Designing a nanobody against a DUF503 protein

The target is a DUF503 domain-containing protein from a Planctomycetota bacterium, possibly one domain of a longer chain. The site spans a face of beta strands, neighbouring loops and a helical stretch near the C-terminus.

Target sequence: MFVGGLRVRLLVRDSRSLKDKRQVVRGIKDKLRQDLGVCASEVDALEDHRQAVLGFASVANEASQARQVLEQVVQRLRAHPVAELCGHELEVLSFDELGSMD

Starting nanobody (VHH): QVQLQESGGGLVQAGGSLRLSCAASGNINPMYVMGWYRQAPGKEREFVAGILGIQIVYADSVKGRFTISRDNAKNTVYLQMNSLKPEDTAVYYCAAFNVETKRAYWGQGTQVTVSS

Folding the sequences together gives this model.
């Protein structure tokens, strides 16, 4: 089994409050969960009213499949109308290798 | 720290069913991959099934016979094993993997023995 992890940094330029940012972030997470089946969470910058750091995760039998789902997340975020993708880090790891590293 | 405890193993005849449970203690959040591995005597540990939210993965050898599920309210992962075969005989381990910290946790294992 392969595990994909994606960390993204977003800017919600028009947000004027933490509530405004959280509404945008929730919409992003819900839509991507629904459309792509990924696990999603806000993992940093929780109290920033304009910035958000999101984590996304996938699992698959093949590393390419785990990566492809997260690449689709990146493409969706690049095209997002109100949140700007400022940067991202994507990795895919074998679960067997990580389990034995302890 | 996460602690995992398996239960539900035992002796069953071929064609039978068992349900394994894995109770997790400690802080489990939705970003944990939960899964089952097994190890037969003299063999390498092999992947059986994994779950992350609505995403589910099975090893080819168990597809259509085994079902993984998760009850987040009980912090518990299940493995329903149907149509059991002698080659399914192994110690079954529950595993948890935190995608963010890249830390893995293992249970002590539960024995499953399928007689012919």
């Amino acid at each position: 089994m392969f595990v994909g992890g994606l960390r993204v940094r977003l800017l919600v330029r028009d947000s004027r409050s933490l509530k405004d940012k959280r509404q945008v972030v929730r919409g992003i997470k819900d839509k991507l969960r629904q459309d792509l089946g990924v696990c999603a969470s806000e993992v940093d910058a929780l109290e920033d009213h304009r910035q958000a750091v999101l984590g996304f995760a996938s699992v698959a039998n093949e590393a390419s499949q785990a990566r492809q789902v997260l690449e689709q997340v990146v493409q969706r975020l690049r095209a997002h109308p109100v949140a700007e993708l400022c940067g991202h880090e994507l990795e895919v790891l074998s679960f067997d290798e990580l389990g034995s590293m302890d | 720290q996460v602690q995992l405890q398996e239960s539900g193993g035992g002796l069953v005849q071929a064609g039978g069913s068992l349900r394994l449970s894995c109770a997790a203690s400690g802080n489990i959040n939705p970003m944990y991959v939960m899964g089952w591995y097994r190890q037969a005597p003299g063999k390498e540990r092999e992947f059986v099934a994994g779950i992350l939210g609505i995403q589910i993965v099975y090893a080819d050898s168990v597809k259509g016979r085994f079902t993984i599920s998760r009850d987040n309210a009980k912090n518990t992962v299940y493995l329903q094993m149907n149509s059991l075969k002698p080659e399914d005989t192994a110690v079954y381990y529950c595993a948890a993997f935190n995608v963010e910290t890249k830390r893995a946790y293992w249970g002590q294992g539960t024995q499953v023995t399928v007689s012919s």

Every structure and binding effect here is computed, and none has been measured. Residues are numbered sequentially along each chain, without an antibody numbering scheme. Each step edits the best nanobody so far, the incumbent, and is compared with it.

1. What does P30S do in CDR1, where the proline grazes target C39? Predicted binding is about the same, so the starting design stays. Serine brushes target C39, A40 and S41 without gaining a firm hold.

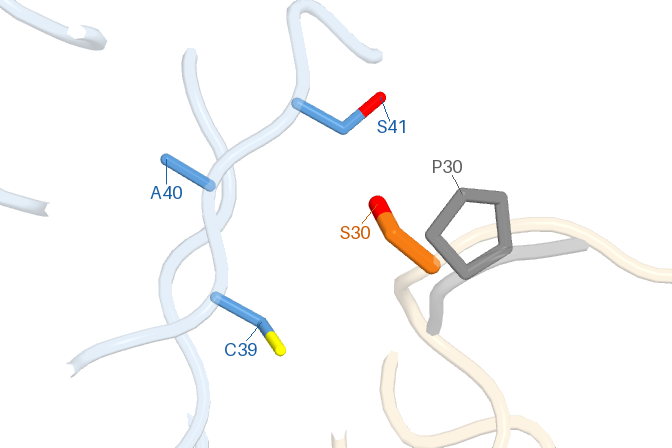
P30S beside target C39, A40 and S41, with the old side chain gray, the new one orange and target residues blue. The close-ups each come from a single predicted structure, whose polar contacts are dashed; the description keeps to bonds found in a majority of the models.

2. Binder L52, in CDR2, rests against target C39, A57, S58 and V59. How does L52S fare? The modelled interaction gets weaker. Serine keeps only V59, and binder Q55 loses hydrogen bonds to the backbone of target G37 and A57. Leucine probably fills this patch and steadies its loop.

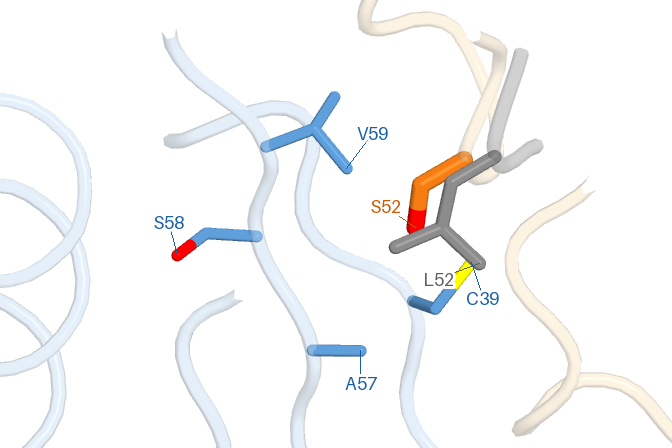
L52S with target C39, A57, S58 and V59.

3. What follows from V33T/Y58R, when binder V33 touches target M1, V3 and V59, and Y58 hydrogen-bonds through its backbone to target N61? Predicted binding hardly moves, and the incumbent stays. Threonine, shaped like valine, retains M1 and V3, while arginine only skims N61. Both edits may be tolerated, or their effects may cancel.

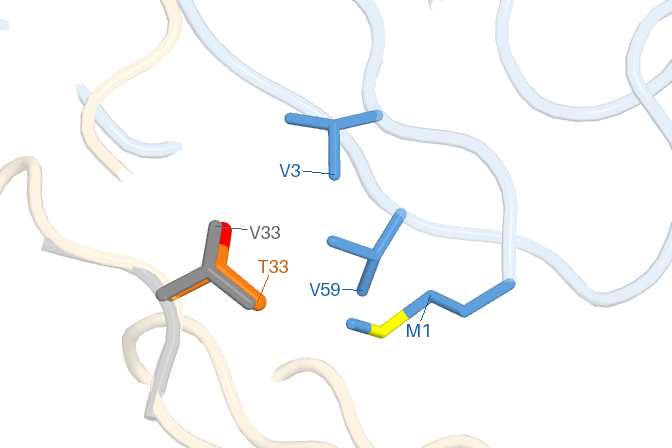
V33T with target M1, V3 and V59.

4. Binder V57, in CDR2, lies against target V59, A60 and N61. What happens with V57D? This design is predicted to bind more weakly. The pose shifts, leaving aspartate against target M1 and F95. A charge is probably ill suited to these largely nonpolar surroundings.

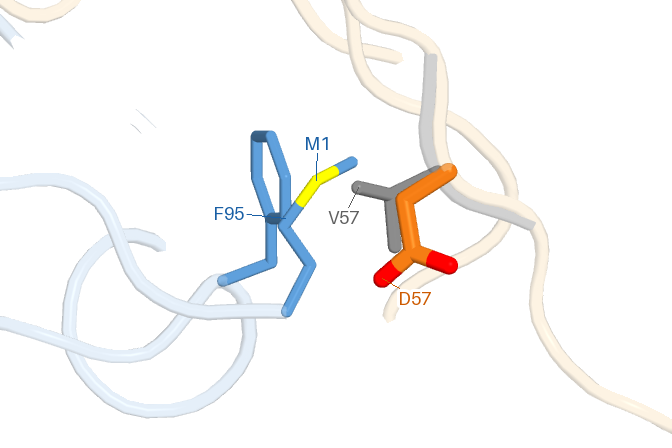
V57D with target M1 and F95, the old binder laid onto the new pose.

5. What about V57H/F97Y/E100A, which replaces that valine, the CDR3 ring touching target V3, F95 and L98, and the glutamate beside target V43? The modelled interaction weakens. Histidine hydrogen-bonds to target N61 but leaves V59 and A60, tyrosine trades V3 for L93, and alanine scarcely reaches V43. Lost nonpolar contact may be responsible, but no single edit can be blamed.

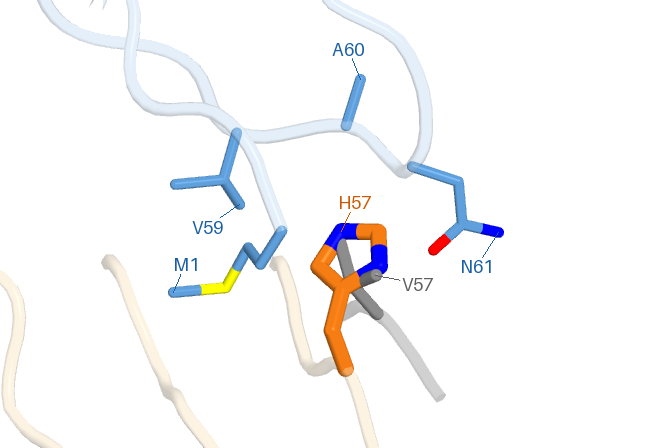
V57H with target M1, V59, A60 and N61.

6. Binder I56, in CDR2, has no steady target contact. What does I56T bring? The nanobody is predicted to bind more tightly and becomes the incumbent. Threonine only grazes target V59, so its own contacts do not explain the gain. The effect may be indirect: binder Y37, V57 and A104 now reach target G99, F95 and M101, respectively.

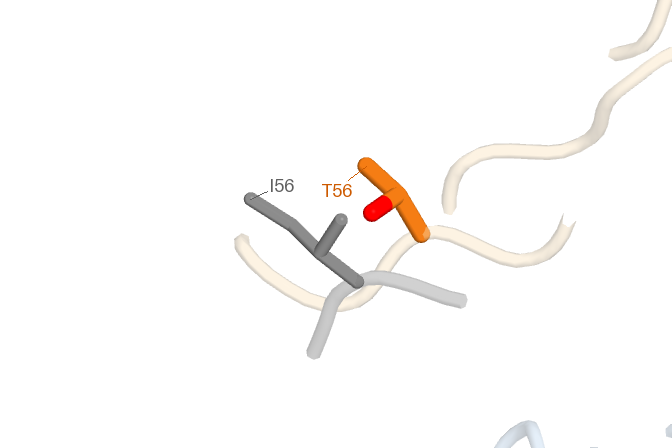
I56T, with no target residue close enough to be drawn.

7. In this incumbent, P30 brushes target C39 and A40, while E100 touches target V43 and forms a salt bridge with R7. How does P30S/E100L compare? The modelled interaction gets stronger, and both edits are carried forward. Serine hydrogen-bonds to the backbone of target A40, and leucine spreads across G5, L6, R7 and V43. Since P30S alone changed little earlier, leucine's nonpolar contact is the likelier cause, though the two may cooperate.

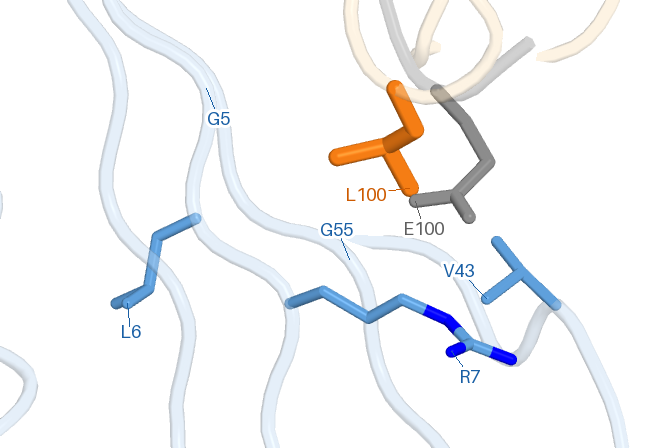
E100L with target G5, L6, R7, V43 and G55.

8. Binder A104, in CDR3, touches target M101. What is the effect of A104L? Predicted binding stays level, and the edit is not kept. Leucine meets the same methionine, while binder W106 loses its hydrogen bond to that residue's backbone, perhaps offsetting any gain.

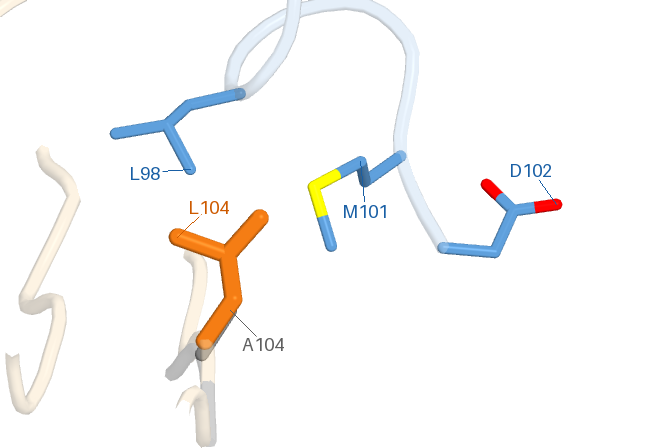
A104L with target L98, M101 and D102.

9. Where does L52R/V99L lead, with binder L52 on its patch around target A57 and V99 against target V3 and G5? The design is predicted to bind much more weakly. Arginine hydrogen-bonds to the backbone of target C39 and A57, and the new leucine trades G5 for A57. Binder M31 loses target C39, A40 and A57, suggesting that the larger side chains crowd it.

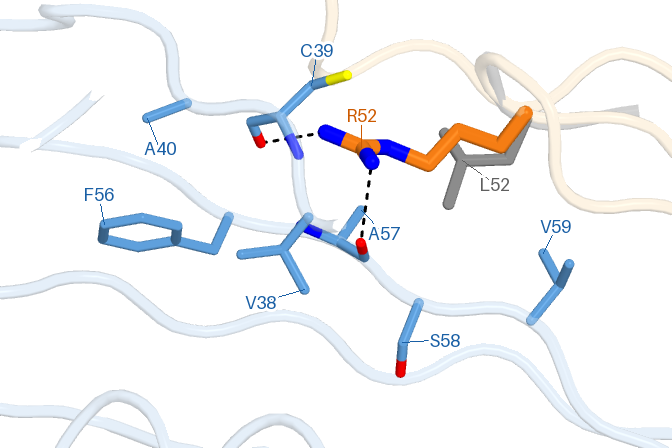
L52R with target V38, C39, A40, F56, A57, S58 and V59.

10. Binder L100 covers target G5, L6, R7 and V43. What comes of L100W? The modelled interaction gets weaker. Tryptophan leaves those residues for target G55 and F56, and binder M31 loses target G55 and A57. The ring seems too large for leucine's place.

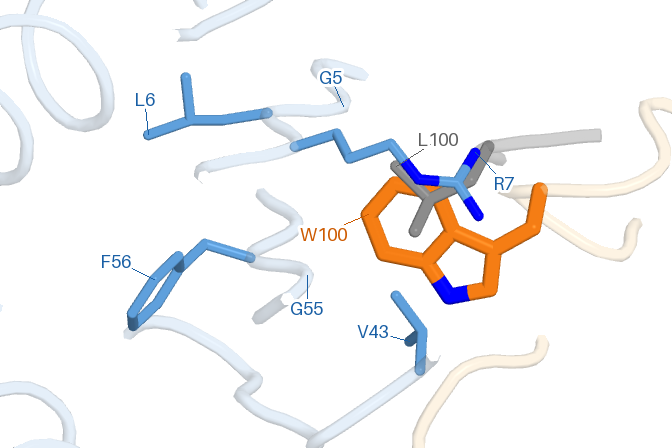
L100W with target G5, L6, R7, V43, G55 and F56.

11. How does S30R/V99L fare, replacing the serine bonded to target A40 and the valine against target V3 and G5? Predicted binding becomes far weaker. Arginine loses the hydrogen bond and sits near target R33, a like charge, while leucine keeps only V3. Repulsion and poor fit could both contribute.

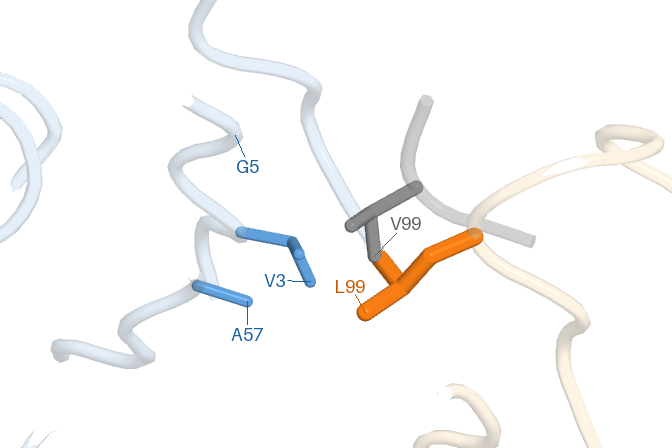
V99L with target V3, G5 and A57.

12. What if the same two residues, with the same contacts, change by S30L/V99N? The modelled interaction weakens sharply. Leucine cannot make serine's side-chain hydrogen bond and only brushes target C39, while asparagine retains just V3. Binder L100 also loses target L6, R7 and V43, so this part of CDR3 may be unsettled.

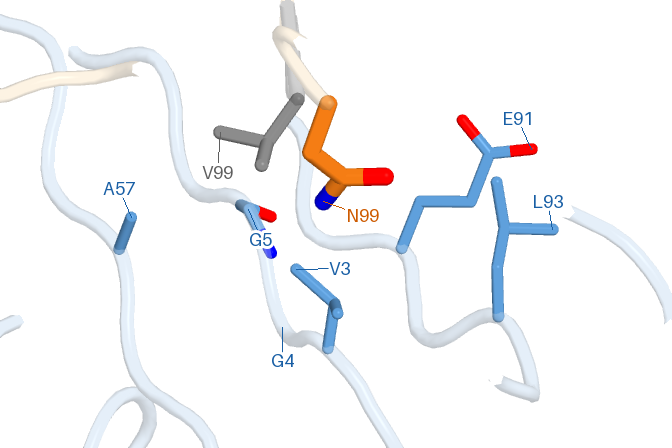
V99N with target V3, G4, G5, A57, E91 and L93.

13. Binder M31 spans target C39 to S41 and G55 to A57, G50 grazes target F95, and L100 covers its patch by target V43. What does M31I/G50L/L100D do? This variant is predicted to bind more weakly. Isoleucine keeps methionine's partners and L50 meets F95, while aspartate forms a salt bridge with target R7 but leaves G5 and L6. The bridge may not repay that loss, though the edits cannot be separated.

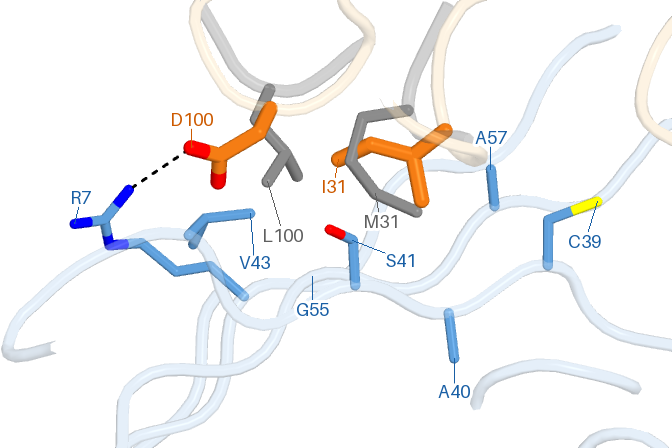
M31I and L100D with target R7, C39, A40, S41, V43, G55 and A57.

14. What results from L100Y/K102A, which changes that same leucine and a lysine that touches target L93 and forms a salt bridge with E91? The modelled interaction gets much weaker. Tyrosine moves to target G55 and hydrogen-bonds to the backbone of F56, while alanine makes no lasting contact. The displaced ring and the missing bridge are both plausible costs.

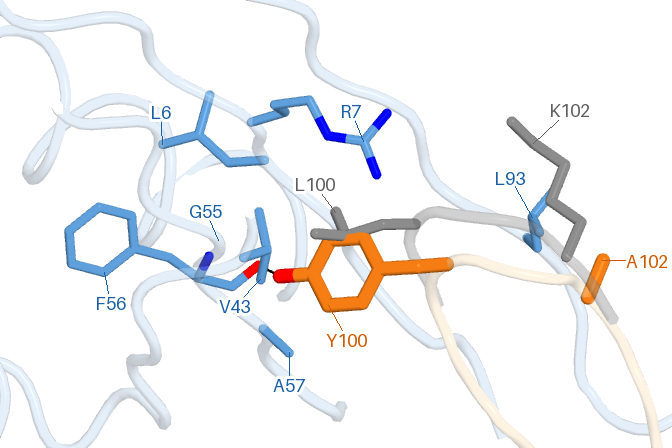
L100Y and K102A with target L6, R7, V43, G55, F56, A57 and L93.

15. Binder L52 holds its usual patch, Y58 skims target M1, and F97 touches target L93, L98 and M101. How does L52F/Y58F/F97I compare? It is predicted to bind far more weakly. F52 keeps leucine's partners, F58 stays peripheral, and I97 touches target F95 and L98. Binder W106 loses its hydrogen bond to target M101, but the contacts do not explain so large a drop.

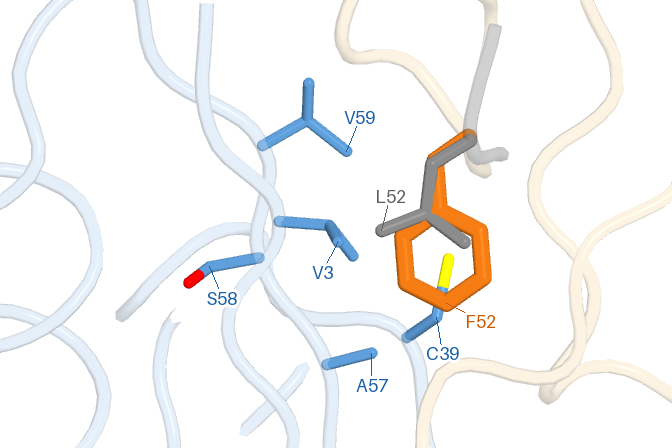
L52F with target V3, C39, A57, S58 and V59.

16. And L52F/T56V/V99S, where L52 has that patch, T56 has no steady partner, and V99 meets target V3 and G5? Predicted binding weakens greatly. Phenylalanine loses target S58, V56 grazes V59, and serine makes only faint contacts. Binder S30 and M31 both let go of target A40. The ring may crowd CDR1, while serine probably underfills valine's space.

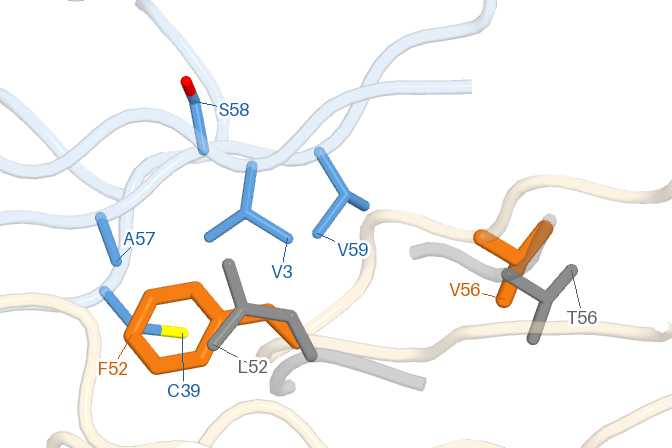
L52F and T56V with target V3, C39, A57, S58 and V59.

17. Binder M34 has no steady target contact, F97 touches target L93, L98 and M101, and A104 touches M101. What does M34L/F97L/A104L yield? The modelled interaction gets stronger, making this the incumbent. L34 stays off the target, while L97 and L104 both settle against target L98. A104L alone changed little, so the leucines may fit better together, or L34 may act within the fold. The contacts do not settle it.

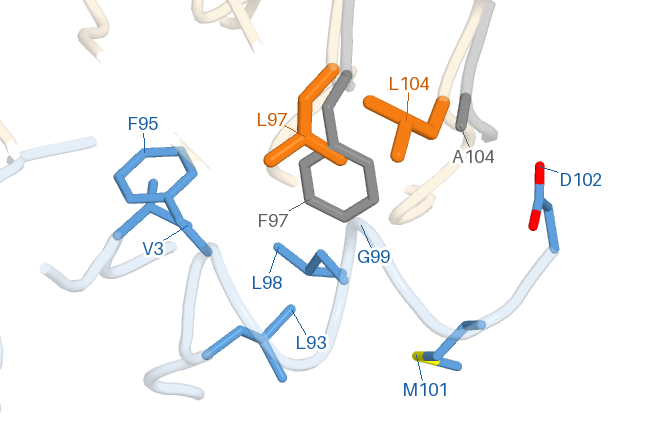
F97L and A104L with target V3, L93, F95, L98, G99, M101 and D102.

18. Binder L100 now touches target G5 and V43. What happens when L100E restores the original glutamate? The nanobody is predicted to bind much more weakly, so the incumbent stays. Glutamate keeps only V43, with no salt bridge to target R7, and binder S30 and M31 lose target A40. This single edit supports the inference that the spot suits a nonpolar side chain.

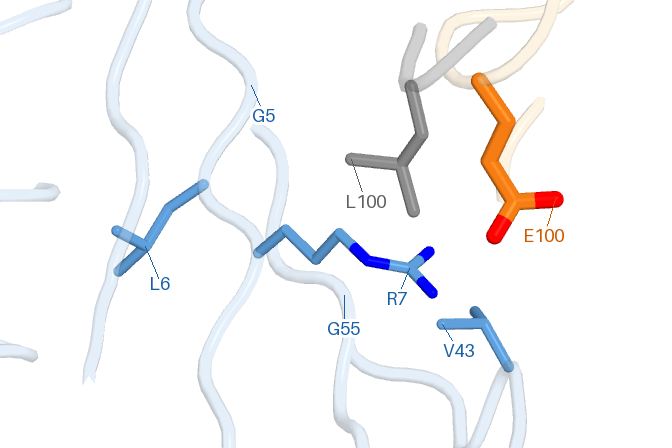
L100E with target G5, L6, R7, V43 and G55.

The best design comes from step 17 and carries P30S/M34L/I56T/F97L/E100L/A104L. It is predicted to bind much more tightly than the start, and its interface is modelled with confidence.

Final nanobody: QVQLQESGGGLVQAGGSLRLSCAASGNINSMYVLGWYRQAPGKEREFVAGILGIQTVYADSVKGRFTISRDNAKNTVYLQMNSLKPEDTAVYYCAALNVLTKRLYWGQGTQVTVSS

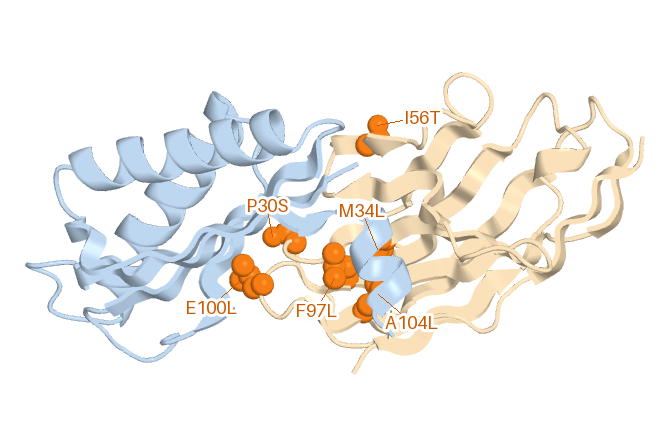
The final complex, with the target pale blue, the binder pale orange and side chains that differ from the start as orange spheres.

On the target's strands, the predictions favor nonpolar side chains of moderate size: binder M31 across target C39 to S41 and G55 to A57, L52 by target C39 and V59, V99 by target V3, and L100 over target G5 and V43. Near the helix, they favor binder V57 and framework Y37 and F47 around target F95, with L97 and L104 against target L98.

The favored design also has polar anchors. Binder S30 and Q55 hydrogen-bond to the target's backbone, while binder K102 and R45 form salt bridges with target E91 and D102, respectively. Threonine is preferred to isoleucine at binder position 56, despite making little contact.

The predictions argue against serine at binder position 52, aspartate at 57, and glutamate or tryptophan at 100. They also disfavor a ring or arginine at 52, bulky residues at 30 and replacing V99, though those changes were tried only alongside others.